A lone methionine sits midway along a helix lined with valines, leucines and an isoleucine, at the centre of the binding site on a BadM/Rrf2 family transcriptional regulator from Alphaproteobacteria. The binder is a helical miniprotein of 69 residues. All structures and binding effects described here are computational predictions, not measurements.

Target sequence: MKRNSRLSLALHTLGHMAGAPDKLRTSADIADHAGTNPVVVRRVLGRLREAGLLISEKGHAGGWRLARAPQSITLADVYLALDESLVASVESDDVPSCSVEHALHRRVSSVMKDIEQSLIERLGETTISEVRGLPS

Starting binder sequence: SIIDFYRFVLETYDEEREATGSSSLSAETLKRLADRAKELLEEEPTSESKRLYEQFENLYEIASILDSN

The two are predicted to dock like this:
Amino acid sequence: MKRNSRLSLALHTLGHMAGAPDKLRTSADIADHAGTNPVVVRRVLGRLREAGLLISEKGHAGGWRLARAPQSITLADVYLALDESLVASVESDDVPSCSVEHALHRRVSSVMKDIEQSLIERLGETTISEVRGLPS
Amino acid sequence: SIIDFYRFVLETYDEEREATGSSSLSAETLKRLADRAKELLEEEPTSESKRLYEQFENLYEIASILDSN
Repeated sequence: MKRNSRLSLALHTLGHMAGAPDKLRTSADIADHAGTNPVVVRRVLGRLREAGLLISEKGHAGGWRLARAPQSITLADVYLALDESLVASVESDDVPSCSVEHALHRRVSSVMKDIEQSLIERLGETTISEVRGLPS
Repeated sequence: SIIDFYRFVLETYDEEREATGSSSLSAETLKRLADRAKELLEEEPTSESKRLYEQFENLYEIASILDSN
């Protein structure tokens, strides 16, 4: 499953949970609603649980629910929980020794960090309670 | 070339900032950057060109979520 599919799944699932935060939902029910399979759902939601955004409850009546109030969970929280860091990819020193290419690489790297930070700030302005109208 | 791609990125970023007054790029602009990075990857398949394409695709997807919201 591609990276962007995981973020979209996470945001739609949490947005839907925000509408009924006390309801437990199984991985199978979430997968059916999202048009994917329960293995993908468990993997994505497991990352969100590790970040403190979800709780999983065991047993026959078990399932997933929000660990915090929907108005306290931003889209940035979800993005960061999936560990989609762009910065780790840019730490390589494999850039060729050409001084022009080296200088342009540094400027492009700086620009990409600025773009990412701007997007994260915008994601932080919206909570999952505000996106419940997203298509399912 | 990778140098041509870097210049395209910097020019595109500067032009949009001048037009909008913001460091945030639209999803449409990020798609153009990602498409150009894909062309670089197809012409010069290196770890760097692969990394650049993946990074711009990720930025595009985030911006798409914000624009559709």

That methionine is the target's Met112. Binder helix 1 follows the same target helix from Glu101 to Ile115, while binder helix 3 covers Met112, Leu119 and Leu123 and extends to Leu86, Tyr79, Leu7 and Leu11. Binder Asp67 forms a salt bridge with target Arg122. Each candidate carries substitutions in the binder and is compared with the working design, the best one so far.

## Candidate 1: L52F

L52F, in helix 3, is predicted to be harmless but no help. Leu52 only grazes target Met112, whereas the larger phenylalanine rests against both Met112 and Val108. However, binder Ile2 leaves target Glu101 and binder Tyr6 loses its hydrogen bond to target His105, which may offset the added packing. Leu52 stays.

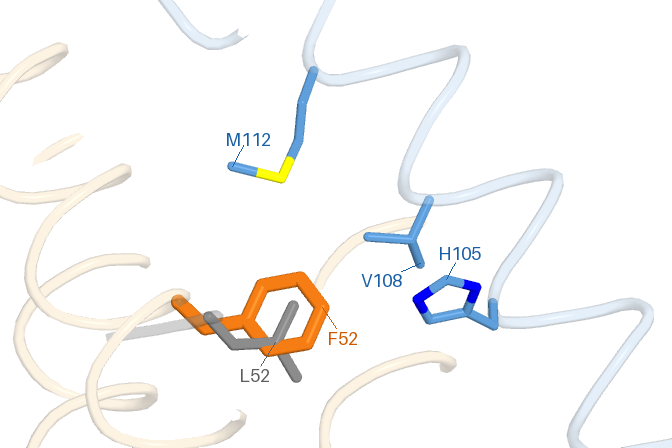
L52F near target His105, Val108 and Met112, with the old side chain gray, the new one orange and target residues blue. Throughout, dashed lines are the polar contacts of just the one model drawn; some don't hold up in repeat predictions, and the text doesn't count them.

## Candidate 2: N58V+E61K

N58V+E61K, both in helix 3, brings no predicted gain or loss. Position 58 trades target Leu86 for Arg3, and Lys61 stays against target Asn4 without the hydrogen bond that Glu61 makes. Binder Asn69 gains a hydrogen bond to the backbone of target Arg132, while the Tyr6 hydrogen bond and the contact of binder Ile65 with target Leu7 disappear. Neither substitution is kept.

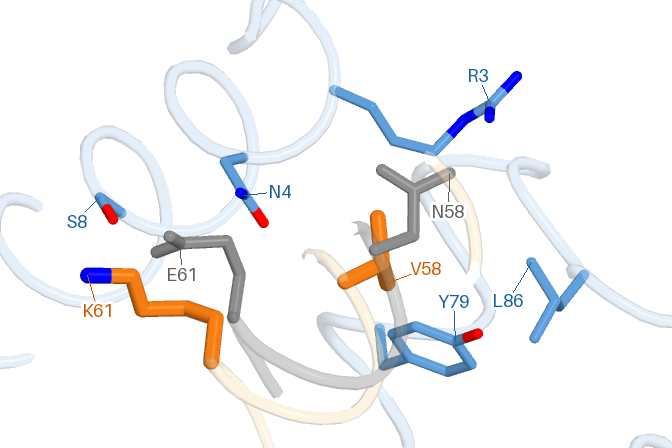
N58V+E61K with target Arg3, Asn4, Ser8, Tyr79 and Leu86.

## Candidate 3: S24A+L59F

S24A+L59F is computed to be favorable. In helix 3, Phe59 keeps the leucine's contacts with target Ile115, Glu116 and Leu119 but exchanges Leu86 for Met112. Binder Leu52 also settles against Met112, although the Tyr6 hydrogen bond is lost. Loop residue 24 stays peripheral, skimming target Ser118 and no longer Arg122.

An aromatic ring fitting this hydrophobic surface is a plausible explanation, but neither substitution is tested alone. Both enter the working design.

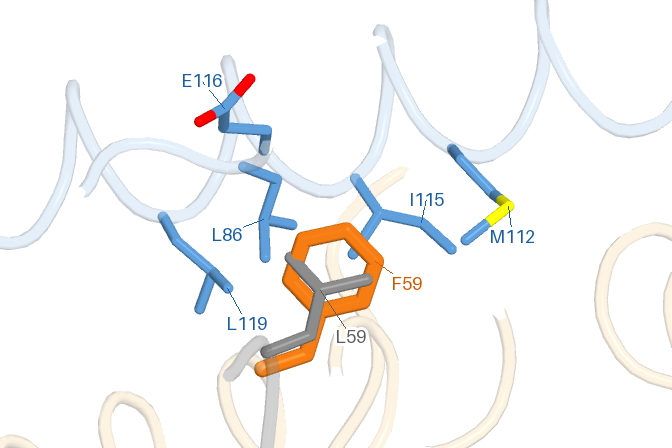
L59F among target Leu86, Met112, Ile115, Glu116 and Leu119.

## Candidate 4: R51L

Predicted binding is essentially unchanged by R51L, in helix 3. Arg51 lies only loosely near target Val87 and His105, while leucine makes a nonpolar contact with Val90. That contact is apparently not enough to matter here, and Arg51 is retained.

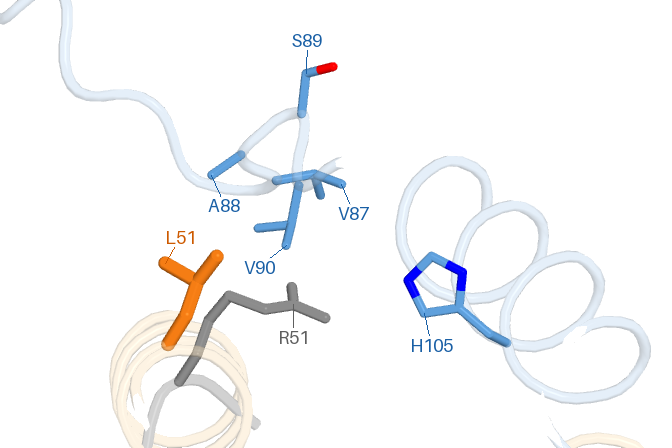
R51L beside target Val87, Ser89, Val90 and His105.

## Candidate 5: N58L

N58L gives a predicted gain. Both side chains lie against target Leu86, so a change of partner does not explain it. Leucine may suit this nonpolar neighbour better than an amide does, and it generally favors a helix more than asparagine or the valine of candidate 2. Leu58 joins the working design.

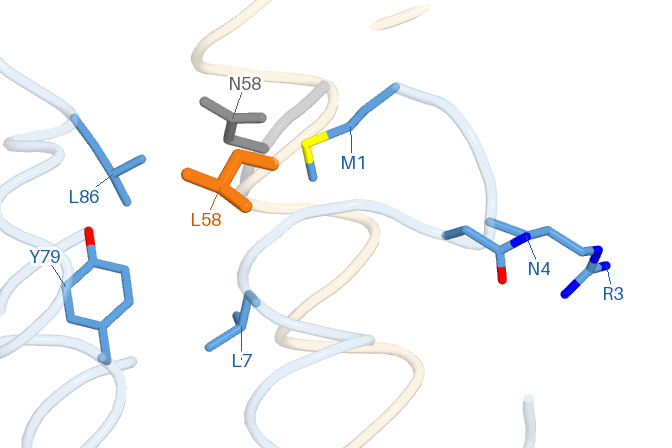
N58L near target Asn4, Leu7, Tyr79 and Leu86.

## Candidate 6: Y6S

In helix 1, Y6S is computed to be neutral. Tyrosine spans target Leu104, His105 and Val108, whereas the small serine reaches only Leu104. Binder Ile3 now meets Leu104 and binder Leu58 meets target Tyr79, possibly compensating for the missing ring. The working design keeps Tyr6.

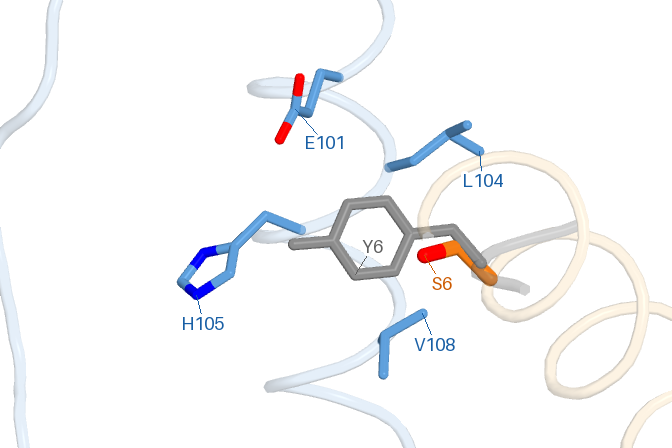
Y6S facing target Glu101, Leu104, His105 and Val108.

## Candidate 7: A63V

A63V, in helix 3, yields no predicted change. Alanine is at the fringe of target Leu119, and the bulkier valine still only brushes Leu119 and Arg122. A hydrogen bond from binder Glu54 to the backbone of target Ala88 appears, as does contact between binder Leu58 and target Tyr79, without evident benefit. The substitution is set aside.

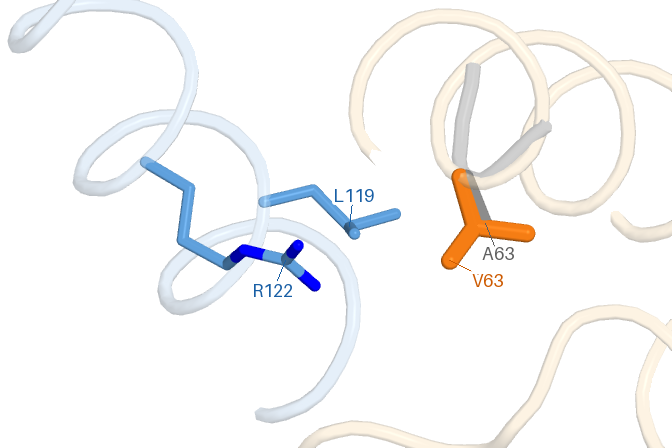
A63V next to target Leu119 and Arg122.

## Candidate 8: R51F

R51F is predicted to be neither helpful nor harmful. The ring lies against target Leu86, replacing the arginine's faint contact with His105. As in candidate 4, an added hydrophobic contact from this position seems insufficient, and Arg51 remains.

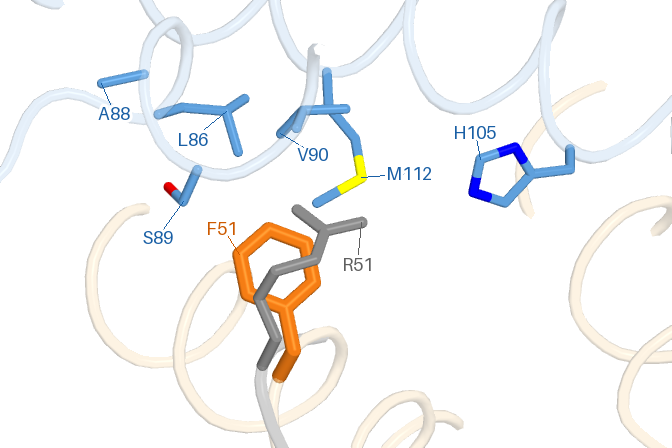
R51F with target Leu86, Val90, His105 and Met112.

## Candidate 9: Y6L+E48N

Y6L+E48N leaves predicted binding about level. Leu6 covers target Leu104, His105 and Val108 as tyrosine does, and binder Ile2 gains contact with His105. In helix 3, Glu48 sits close to the like-charged target Asp94, while the neutral asparagine only skims Ser92 and His105. Removing that possible repulsion brings no net benefit in this pair, which is dropped.

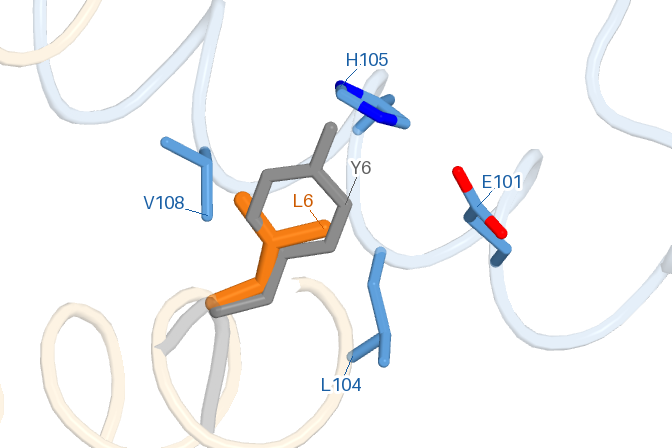
Y6L against target Leu104, His105 and Val108.

## Candidate 10: R51Q

R51Q is computed to be neutral. Glutamine swaps a marginal contact with target His105 for equally marginal ones with Val90 and Glu91, so this polar side chain also finds no firm partner. Binder Glu48 now lies near another acid, target Glu101. The working design is unchanged.

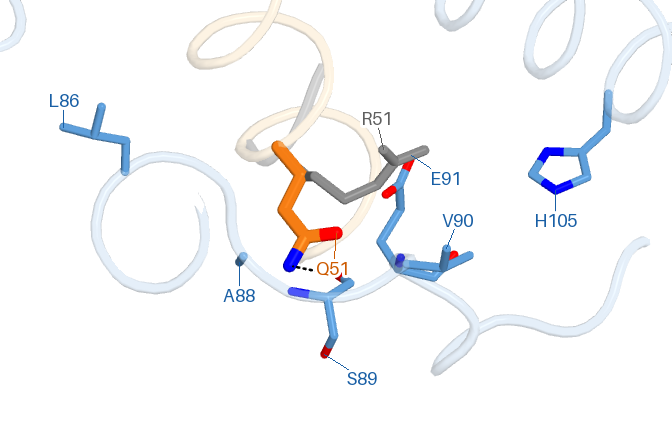
R51Q near target Val90, Glu91 and His105.

## Candidate 11: E48V+R51L

E48V+R51L is predicted to be helpful. Val48 removes the negative charge near target Asp94 and lightly touches Asp93. Leu51, unlike the loosely placed arginine, nestles against target Leu86, Ser89, Val90 and Asp93. Nearby, binder Ser47 gains a hydrogen bond to Asp93 and binder Leu52 meets Val90, while the bond between binder Tyr6 and target His105 returns.

R51L alone is neutral on an earlier working design, as is charge removal by E48N alongside Y6L. The new pair may therefore act together, letting this end of helix 3 settle against the target, although the effect of E48V alone is unknown. Both are carried forward.

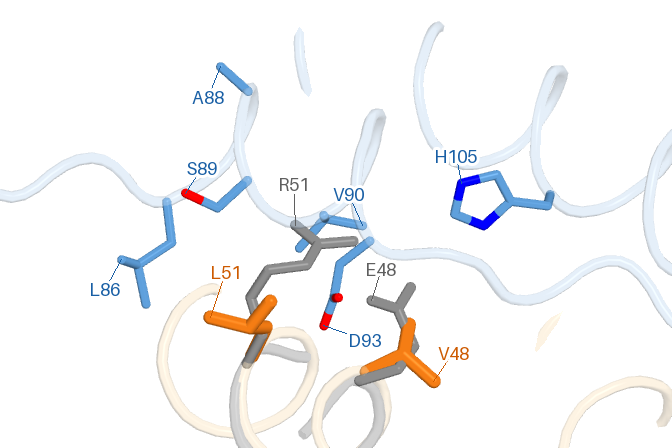
E48V+R51L with target Leu86, Ser89, Val90, Asp93 and His105.

## Candidate 12: Y6F

No predicted gain or loss follows from Y6F. Phenylalanine preserves the contacts with target Leu104, His105 and Val108 but lacks the hydroxyl that bonds to His105. That hydrogen bond thus appears dispensable, consistent with the tolerance of serine and leucine here. Tyr6 stays.

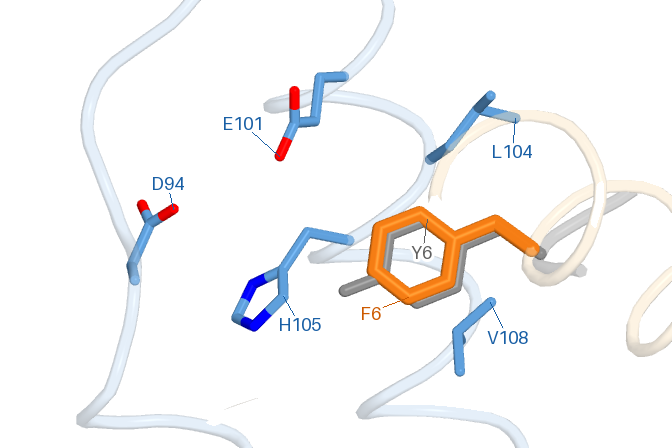
Y6F beside target Leu104, His105 and Val108.

## Candidate 13: L30F+L58F

L30F+L58F produces a large predicted loss. In helix 2, Leu30 only grazes target Ile115, whereas phenylalanine presses against Ile115 and Leu119. Leu58, which in the current model lies against target Tyr79 and Glu84, gives way to a ring that meets Leu7 and Leu86 instead. Binder Ser47 loses its hydrogen bond to target Asp93, and binder Leu51 loses Leu86 and Asp93.

The added bulk may displace helix 3, but the loss cannot be assigned to either substitution. Both are discarded.

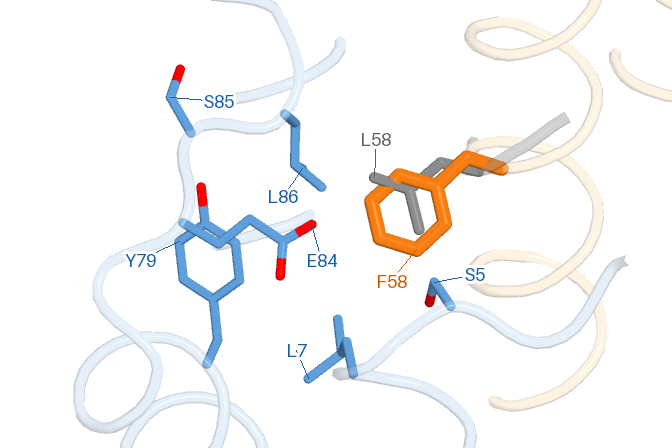
L58F among target Leu7, Tyr79, Glu84 and Leu86.

## Candidate 14: R7N+L58Y

R7N+L58Y is predicted to be harmless, with no gain. Position 7 in helix 1 stays peripheral, near target Leu104 and no longer Val100. Tyr58 retains target Tyr79 and Glu84 and adds Leu7. Binder Phe59 gains target Val87, while binder Gln55 loses its hydrogen bond to that residue's backbone.

An aromatic ring can evidently fit at position 58, so size there is unlikely to be the sole cause of the preceding loss. The pair is not adopted.

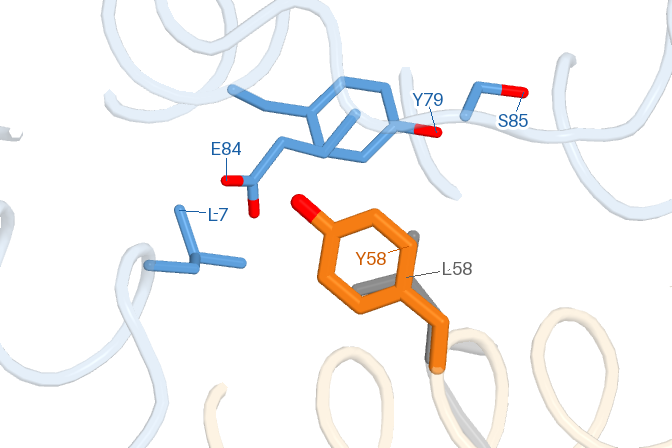
L58Y with target Leu7, Tyr79, Glu84 and Ser85.

## Candidate 15: I3T+F56Y

I3T+F56Y is computed to be neutral. In helix 1, the smaller threonine loosens the contact with target Glu101 and just reaches Leu104, which binder Arg7 now lies against. In helix 3, Tyr56 meets target Met112 as phenylalanine does, with no new hydrogen bond from its hydroxyl. Neither substitution is retained.

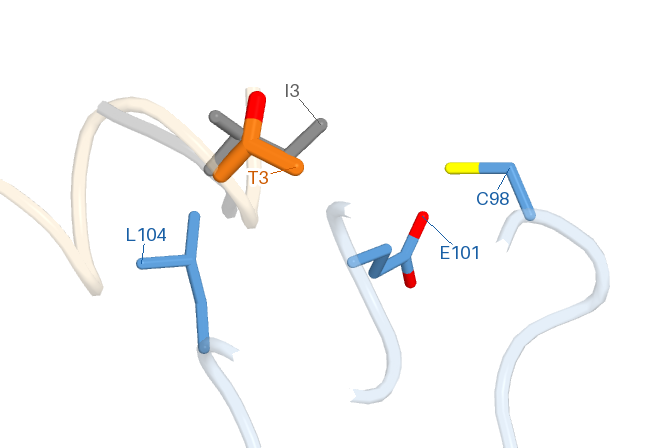
I3T near target Cys98, Glu101 and Leu104.

## Candidate 16: S68A

Predicted binding holds steady with S68A, at the end of helix 3. Serine skims target Gly133, alanine skims both Gly133 and Leu134, and binder Ile65 gains contact with target Pro135. These contacts at the edge of the site seem to matter little, and Ser68 stays.

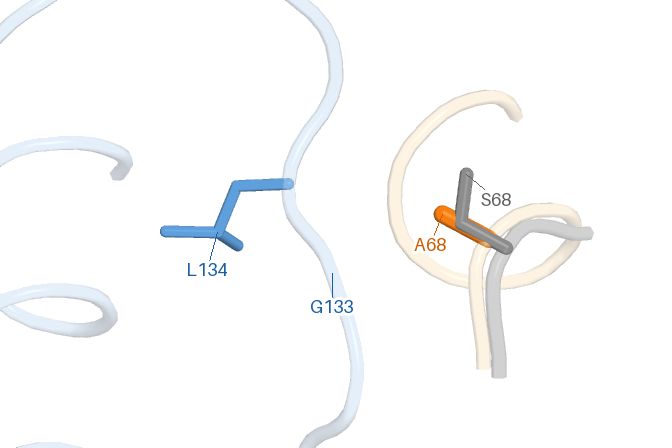
S68A beside target Gly133 and Leu134.

## The final design and the target's preferences

The best design is candidate 11, which carries S24A+E48V+R51L+N58L+L59F. It shows a large predicted gain over the starting binder, and its interface is modelled with confidence.

Final binder sequence: SIIDFYRFVLETYDEEREATGSSALSAETLKRLADRAKELLEEEPTSVSKLLYEQFELFYEIASILDSN

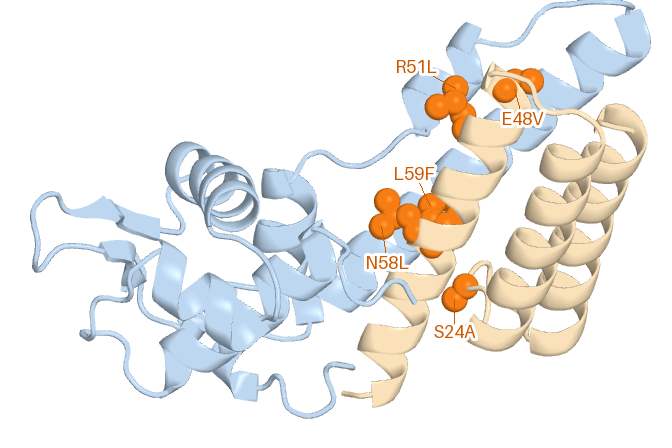
The whole final complex, with the target pale blue, the binder pale orange and the side chains that differ from the start as orange spheres.

The predictions favor a continuous hydrophobic face on binder helix 3. Leu52, Phe56 and Phe59 gather around target Met112, with the Phe59 ring extending to Ile115 and Leu119. Binder Ile62, Ile65 and Leu66 continue this face over target Tyr79, Leu119, Leu123, Leu7 and Leu11. Leucine is favored over asparagine at position 58, and Val48 with Leu51 over the original charged pair beside target Leu86, Val90 and Asp93.

Binder Tyr6, Val9, Leu10 and Tyr13 form a second strip along target Leu104 to Ile115, although position 6 accepts varied side chains. Polar contacts border the modelled interface: binder Ser47 with target Asp93, Gln55 with the backbone of Leu86 and Val87, Glu61 with Ser5 and Ser8, and Asp67 with Arg122. Their individual importance is not established.

The predictions argue most strongly against phenylalanine at positions 30 and 58 together, and more tentatively against an acidic residue 48 near target Asp94. Extra bulk at positions 52 and 63, or an isolated substitution at 51, brings no computed benefit, so new contacts alone are a poor guide to improvement at this site.